Designing a minibinder against an L,D-TPase domain

The binder covers a largely hydrophobic surface of an L,D-TPase catalytic domain-containing protein from Candidatus Paracaedibacteraceae. Here a helical patch bearing methionine and isoleucine adjoins loops with aromatic and charged side chains.

Target sequence: MNKLLLKRLVILFSLLGFPVYSEETTLKPGSVDRIVVEKSKRRLHLYCGDNVVKTYKVALGKNPIGHKEKEGDSRTPEGAYKISGKNPASQFHKSLRISYPNQQDILRAHQKYVKPGGDIMIHGLGKEFAMIGKMHSVYDWTLGCIAVSNQEMDEIYQLTKVGASIEIKA

Starting binder, 68 residues: QTLEDMTPTQLRLLTAFLRPMREAARVQARRAARGEPPGRDYMEDGSMLEILEEARREAREILEEARQ

Modelled complex:
Amino acid sequence: MNKLLLKRLVILFSLLGFPVYSEETTLKPGSVDRIVVEKSKRRLHLYCGDNVVKTYKVALGKNPIGHKEKEGDSRTPEGAYKISGKNPASQFHKSLRISYPNQQDILRAHQKYVKPGGDIMIHGLGKEFAMIGKMHSVYDWTLGCIAVSNQEMDEIYQLTKVGASIEIKA
Amino acid sequence: QTLEDMTPTQLRLLTAFLRPMREAARVQARRAARGEPPGRDYMEDGSMLEILEEARREAREILEEARQ
């Protein structure tokens, strides 16, 4: 559809008093350089520079409160990390790798004589579970990863560059 | 959308999904407590992969029934 024609349709619809969204901006692949996760709100935000361009509701690890301290605790990490890799053919549809554990995580785990764990991802649900859609997030079900629907994961995967920062807040 | 808004098929799929995810968390916690390598928090060993594959088989049956 022509962008000018679409804008004219949106303006006409709002003049009739219907609640309408503005024309959605098309984002370029790899344009997202920063991700912020708010664990308490179950929100993941994609940034281009200082602007939030997408927000998703997420499911977290089964024990969602507090920073991940050890392998097997089912907690989602808190802190500053990077997107260190992308996998287009994950068991859970697609995934982005988060650089957990960082040096601080390793040091803290070592001081407590535990393994810090690893393989923390942002991922979808997998092929057979696509129909669950956004409803997967009514419960925190992961082992520590951050989960979205398959369709949402397609967007996050396409938009996010390797090396993007990710901050995971409480 | 809430649980009350789910279709019967969506609810069946969600249940078939969440039950084995709870089992996987239990298995991972036991392995971590024993210090068994490799230390991973993702579905990488055979018993967890088997749990996931069984969930997928159940999901395929649910989806096939919904087509009828």

The binder's first helix lays L13, L14, F17, L18 and M21 across this surface, while R56 and R60 on its second helix form salt bridges with target E128. All structures here are computed, and computation, not measurement, decides whether a substitution strengthens binding, weakens it or leaves it alone. Each variant is made from the parent, the best design so far.

1. Q: What does S47→V do in the binder's second strand? A: Predicted affinity is higher, and the variant becomes the parent. Neither residue holds a steady target contact, so the effect may be indirect, perhaps through valine's preference for strands. Elsewhere, binder Q28 reaches target G72 and binder D41 pairs with target R97, though some packing near the binder's N-terminus is lost.

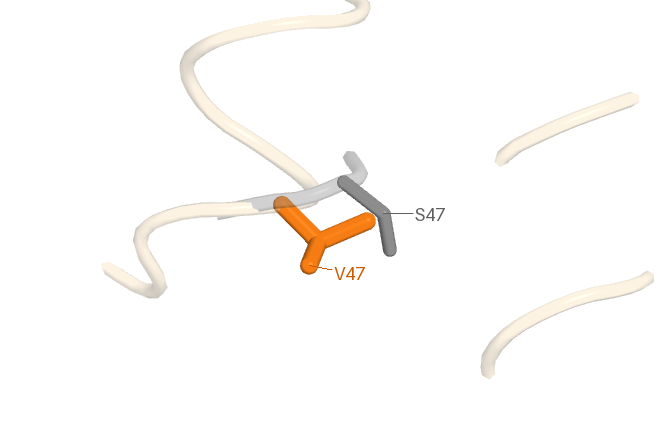
S47→V, with the old side chain gray and the new orange; target residues, blue in close-ups, are too distant to appear here. Throughout, dashed lines are the polar contacts of just the one model drawn; some don't hold up in repeat predictions, and the text doesn't count them.

2. Q: Does reversing a charge in the second helix, E54→R, matter? A: Predicted binding is essentially unchanged, and the parent stays. Neither side chain engages the target steadily, which may be why either charge serves.

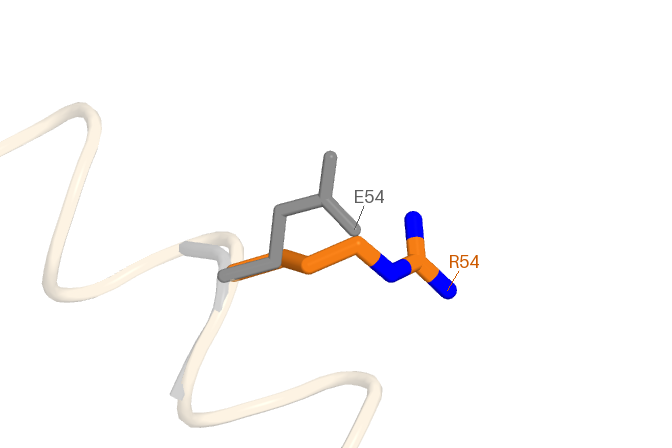
E54→R, with no target residue near enough to draw.

3. Q: What if E36→D shortens an acidic loop residue? A: The variant ranks lower. The backbone hydrogen bond from binder E36 to target K115 disappears, as does the salt bridge from binder D41 to target R97. Aspartate keeps the charge but may favor a different loop shape.

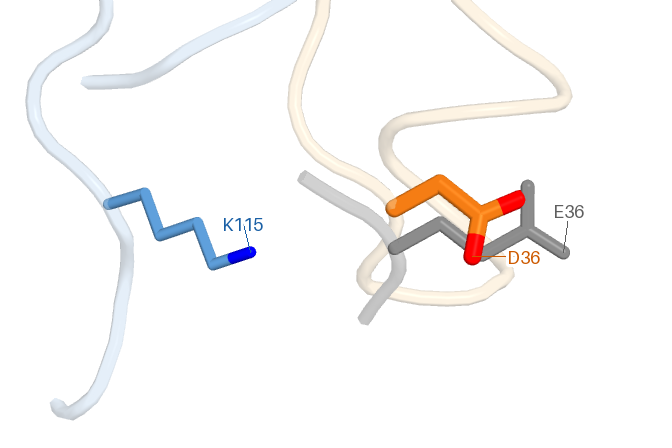
E36→D beside target K115.

4. Q: Does L18→I, an exchange of isomers in the first helix, register? A: It is expected to reduce affinity. Both residues lie against target Y139 and W141, but other contacts rearrange, and binder M21 leaves target F92. Isoleucine branches nearer the backbone and may fit this helix less comfortably.

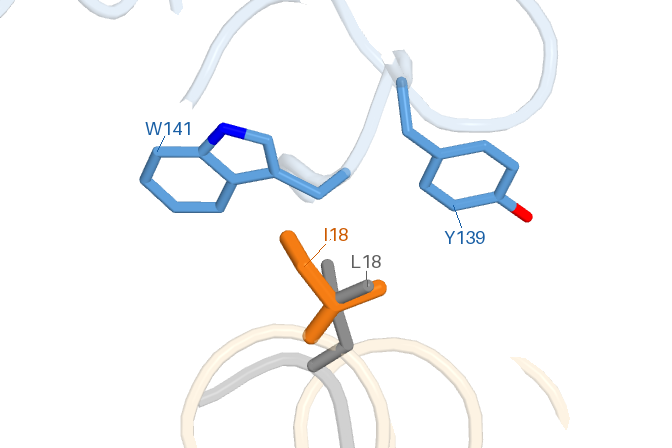
L18→I with target Y139 and W141.

5. Q: How do T2→K, Q10→M and L13→Y fare together near the N-terminus? A: Predicted affinity is far lower, and the binder cannot be placed reliably. In the parent, T2 only grazes the target, Q10 hydrogen-bonds to the backbone of target M131 and I132, and L13 nestles among target F129, M131 and I132. Methionine cannot donate those bonds and tyrosine may crowd the patch, but their effects are not separated.

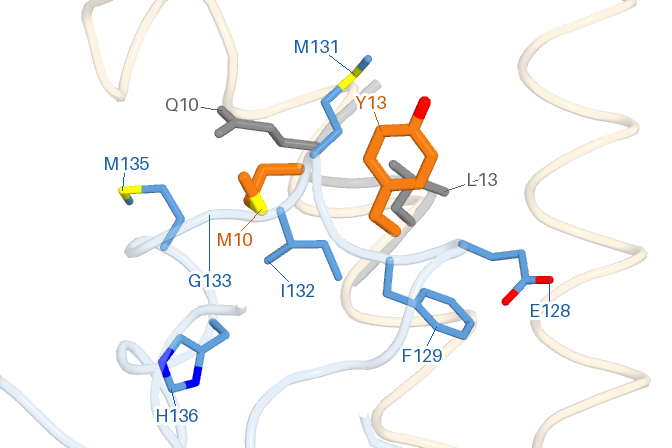
L13→Y and Q10→M laid onto the parent's pose, near target F129, M131 and I132.

6. Q: What about A16→M, L49→E and A55→L, spread over both helices? A: Predicted binding is greatly reduced, with no dependable pose. In the parent, A16 skims target F129, A55 rests against it, and L49 meets target Q91. Extra bulk beside that phenylalanine or the new charge could be responsible.

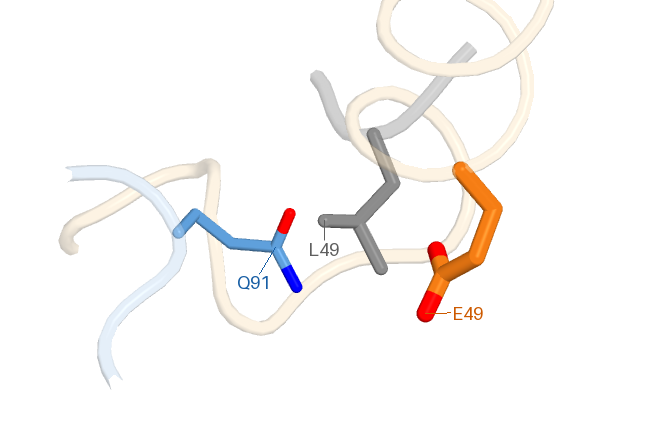
L49→E laid onto the parent's pose, beside target Q91.

7. Q: What follows from Y42→P in the first strand? A: The variant ranks far lower, and its placement is uncertain. Binder Y42 lies against target D119 and L143 and makes a backbone hydrogen bond to the former. Proline lacks both the aromatic ring and the amide hydrogen, and probably distorts the strand.

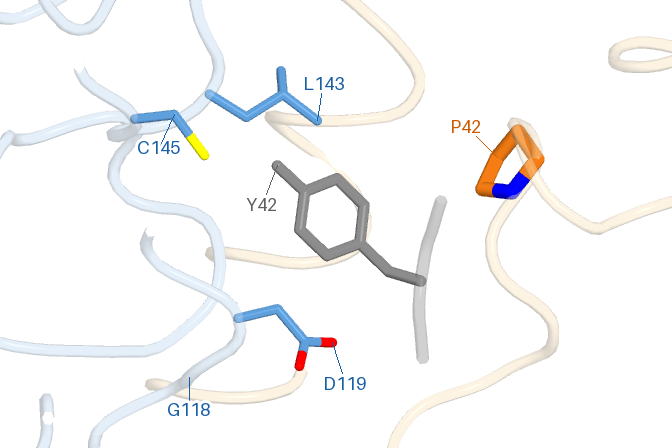
Y42→P laid onto the parent's pose, with target G118, D119, L143 and C145.

8. Q: And P20→F, within the first helix? A: This substitution is expected to enhance affinity and is carried forward. Proline has no steady target contact, whereas phenylalanine meets target F92, although binder L52 loses its own contact there. Binder M21 also reaches target L143. Aromatic packing and a more regular helix are both plausible reasons.

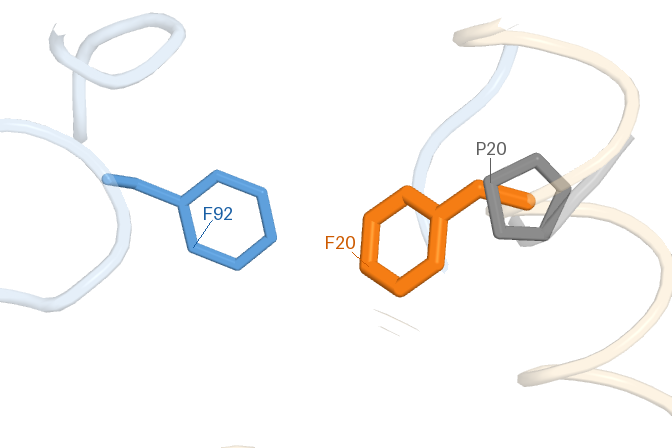
P20→F beside target F92.

9. Q: What happens with F17→Y, F20→W and M21→L along that helix? A: Predicted affinity is much lower, and the pose shifts. All three positions lose target F92 while touching target W141, to which the tyrosine hydrogen-bonds. Position 17 also gives up target L125, and position 21 loses target T142 and L143. Side-chain shape seems to matter here, though no single substitution can be blamed.

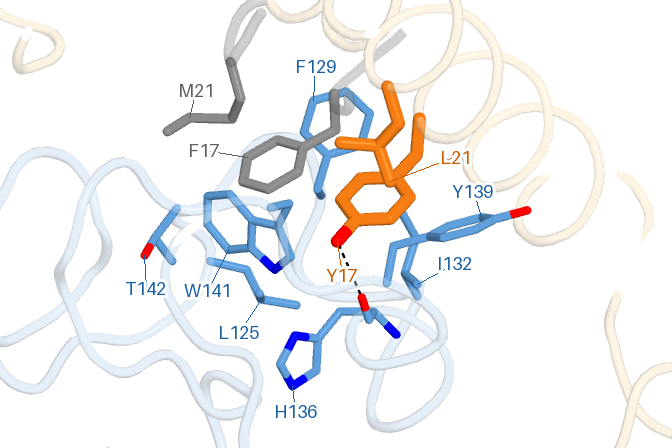
F17→Y and M21→L among target residues including L125, F129, I132 and W141.

10. Q: Does removing a methyl group, T2→S, make a difference? A: Predicted binding is reduced. Either residue in this terminal loop only brushes target M135, and far away binder Q28 loses target G72. The local contacts do not explain the result.

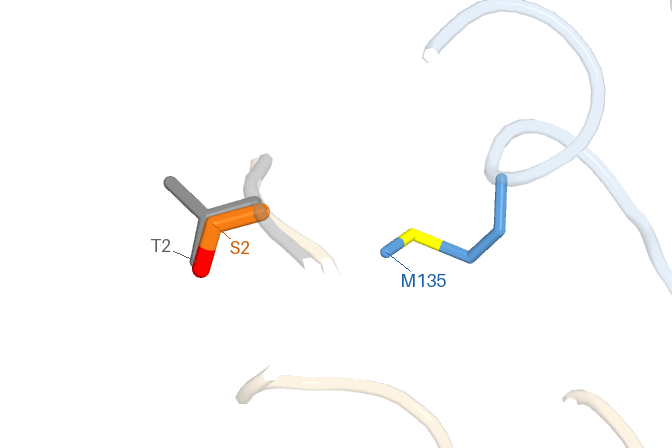
T2→S near target M135.

11. Q: What does Q28→R do, late in the first helix? A: It ranks about level with the parent and is not kept. Glutamine touches target G72 and L143, while arginine keeps only the latter and finds no salt bridge.

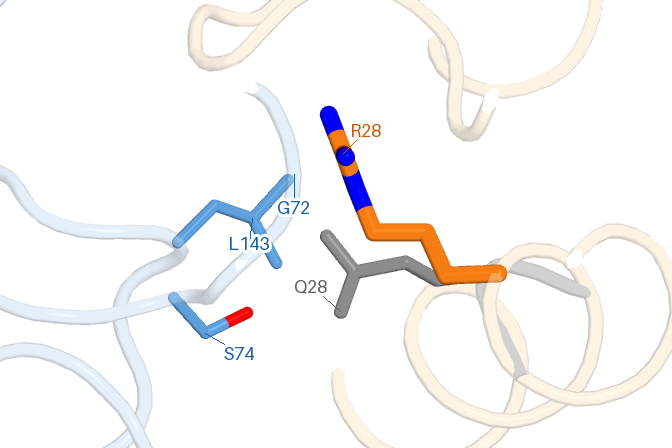
Q28→R with target G72, S74 and L143, the parent laid onto the variant's pose.

12. Q: Suppose Q28→R comes with M43→G in the first strand and L49→I in the second helix? A: Predicted binding is improved, and all three enter the parent. Arginine now forms a salt bridge with target E71 and still touches target L143. Position 43 releases target F92, and both G43 and I49 merely graze target Q91. Binder E44 gains a hydrogen bond to target N87, while binder F20 loses target F92. Since arginine alone is neutral, the gain appears to need one or both companions, perhaps to let the strand settle differently.

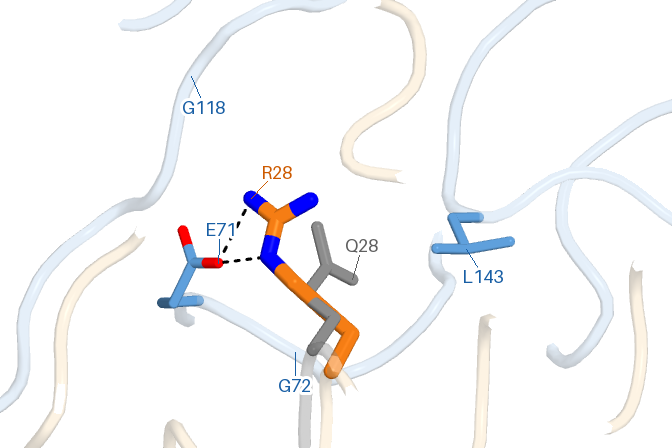
Q28→R with target E71, G72, G118 and L143.

13. Q: How does L13→N fare in the first helix? A: It is expected to reduce affinity sharply, and no trustworthy pose emerges. Leucine sits against target F129, M131 and I132. Asparagine is similar in size but polar, so it probably suits that hydrophobic patch poorly.

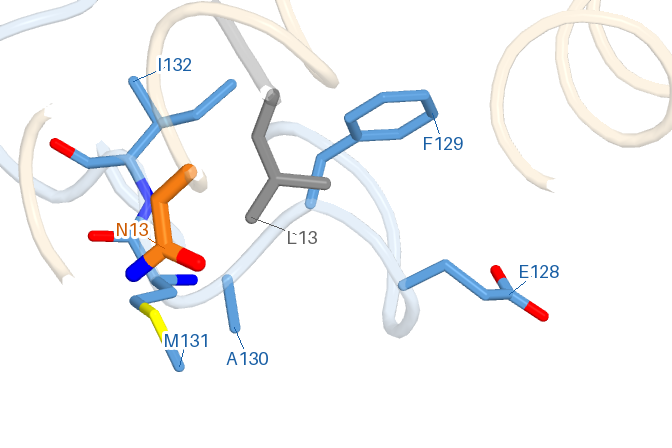
L13→N laid onto the parent's pose, near target F129, M131 and I132.

14. Q: What comes of E44→W in the first strand, with L52→S and R56→N in the second helix? A: The variant ranks lower, in a shifted pose. Tryptophan packs against target Q91, F92 and L143 but forfeits glutamate's hydrogen bonds to target N87, S90 and S95. Position 52 trades target Q91 and F92 for a hydrogen bond to target E128, with which position 56 loses its salt bridge. Together, the new contacts apparently fail to repay the old.

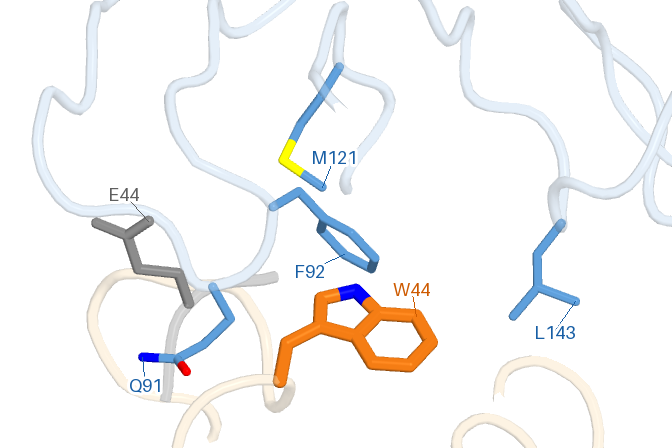
E44→W with target Q91, F92, M121 and L143, the parent laid onto the variant's pose.

15. Q: Where do L14→M, R28→N and R56→E, all in helices, lead? A: Predicted affinity is far lower, with no reliable placement. In the parent, L14 touches target I132, and the arginines pair with target E71 and E128. Removing both positive charges and setting an acid near target E128 is a likely cause, though the methionine may contribute.

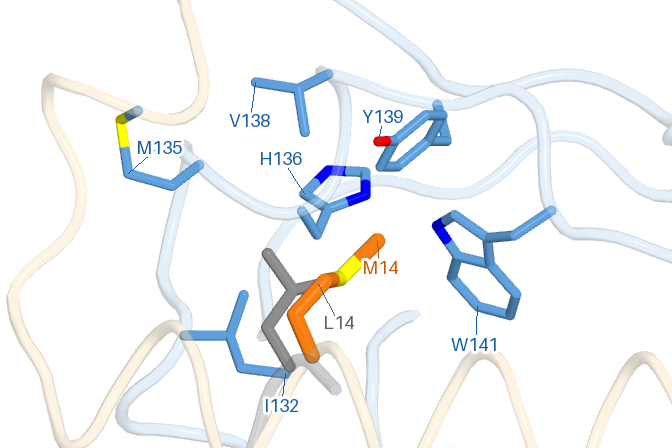
L14→M among target residues including I132, M135 and W141.

16. Q: What about the charge reversal D41→R in a loop? A: Predicted binding is about unchanged, so the parent stands. In this parent D41 has no steady target partner, and arginine finds none either.

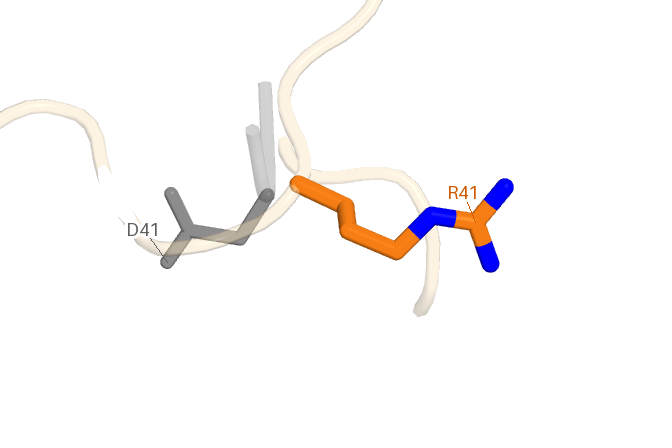
D41→R, with no target residue close enough to show.

17. Q: What does A59→Q bring to the second helix? A: The variant ranks about the same and is set aside. Glutamine keeps alanine's contacts with target E128 and F129 and adds a hydrogen bond to the former's backbone. Losses elsewhere, including binder E44's bond to target S90, may offset the gains.

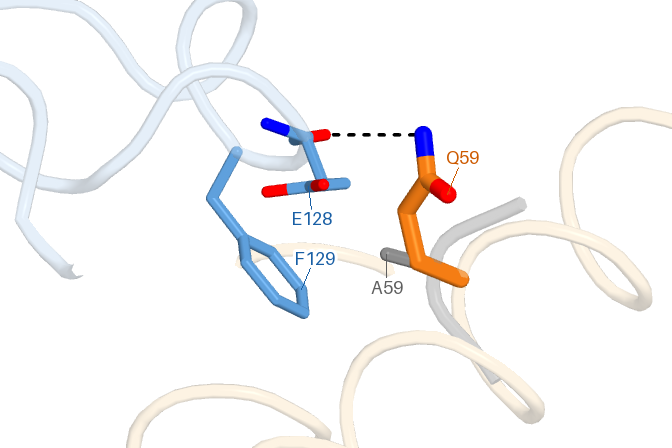
A59→Q with target E128 and F129.

The best design is variant 12, carrying P20→F, Q28→R, M43→G, S47→V and L49→I. It ranks far higher than the start, and its interface is predicted with confidence.

Final sequence: QTLEDMTPTQLRLLTAFLRFMREAARVRARRAARGEPPGRDYGEDGVMIEILEEARREAREILEEARQ

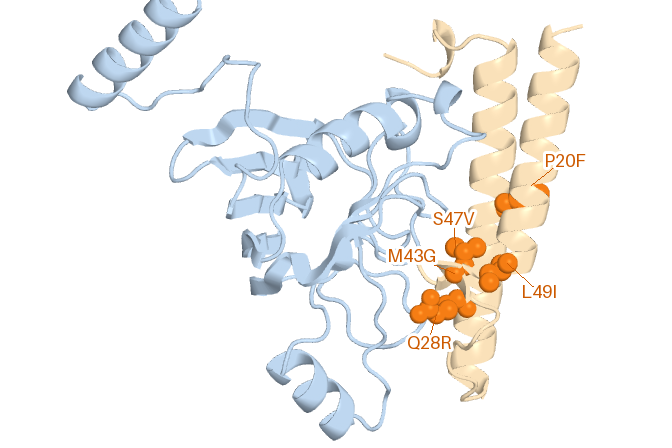
The final complex, with the target pale blue, the binder pale orange and side chains that differ from the start as orange spheres.

What, then, does this target want? The predictions favor a hydrophobic face on the binder's first helix: leucine at 13 against target F129, M131 and I132, phenylalanine at 17 and leucine at 18 against target W141, and methionine at 21 reaching target F92. Binder V47 and L52 also meet target F92 in the final model. Phenylalanine is preferred to proline at 20, although its direct contact does not persist.

Around this core, the favored design has arginines at 28, 56 and 60 facing target E71 and E128. Binder E44 hydrogen-bonds to target N87, S90 and S95, and binder D45 to target H123. Support for these polar roles comes from modelled contacts and combined substitutions, so their individual worth is uncertain.

The predictions disfavor asparagine at 13, proline at 42, and the joint replacement of residues lining the core or pairing with the target's acids. Even conservative substitutions at 2, 18 and 36 lower predicted affinity, while reversing charges that lack a target partner, at 41 and 54, gains nothing.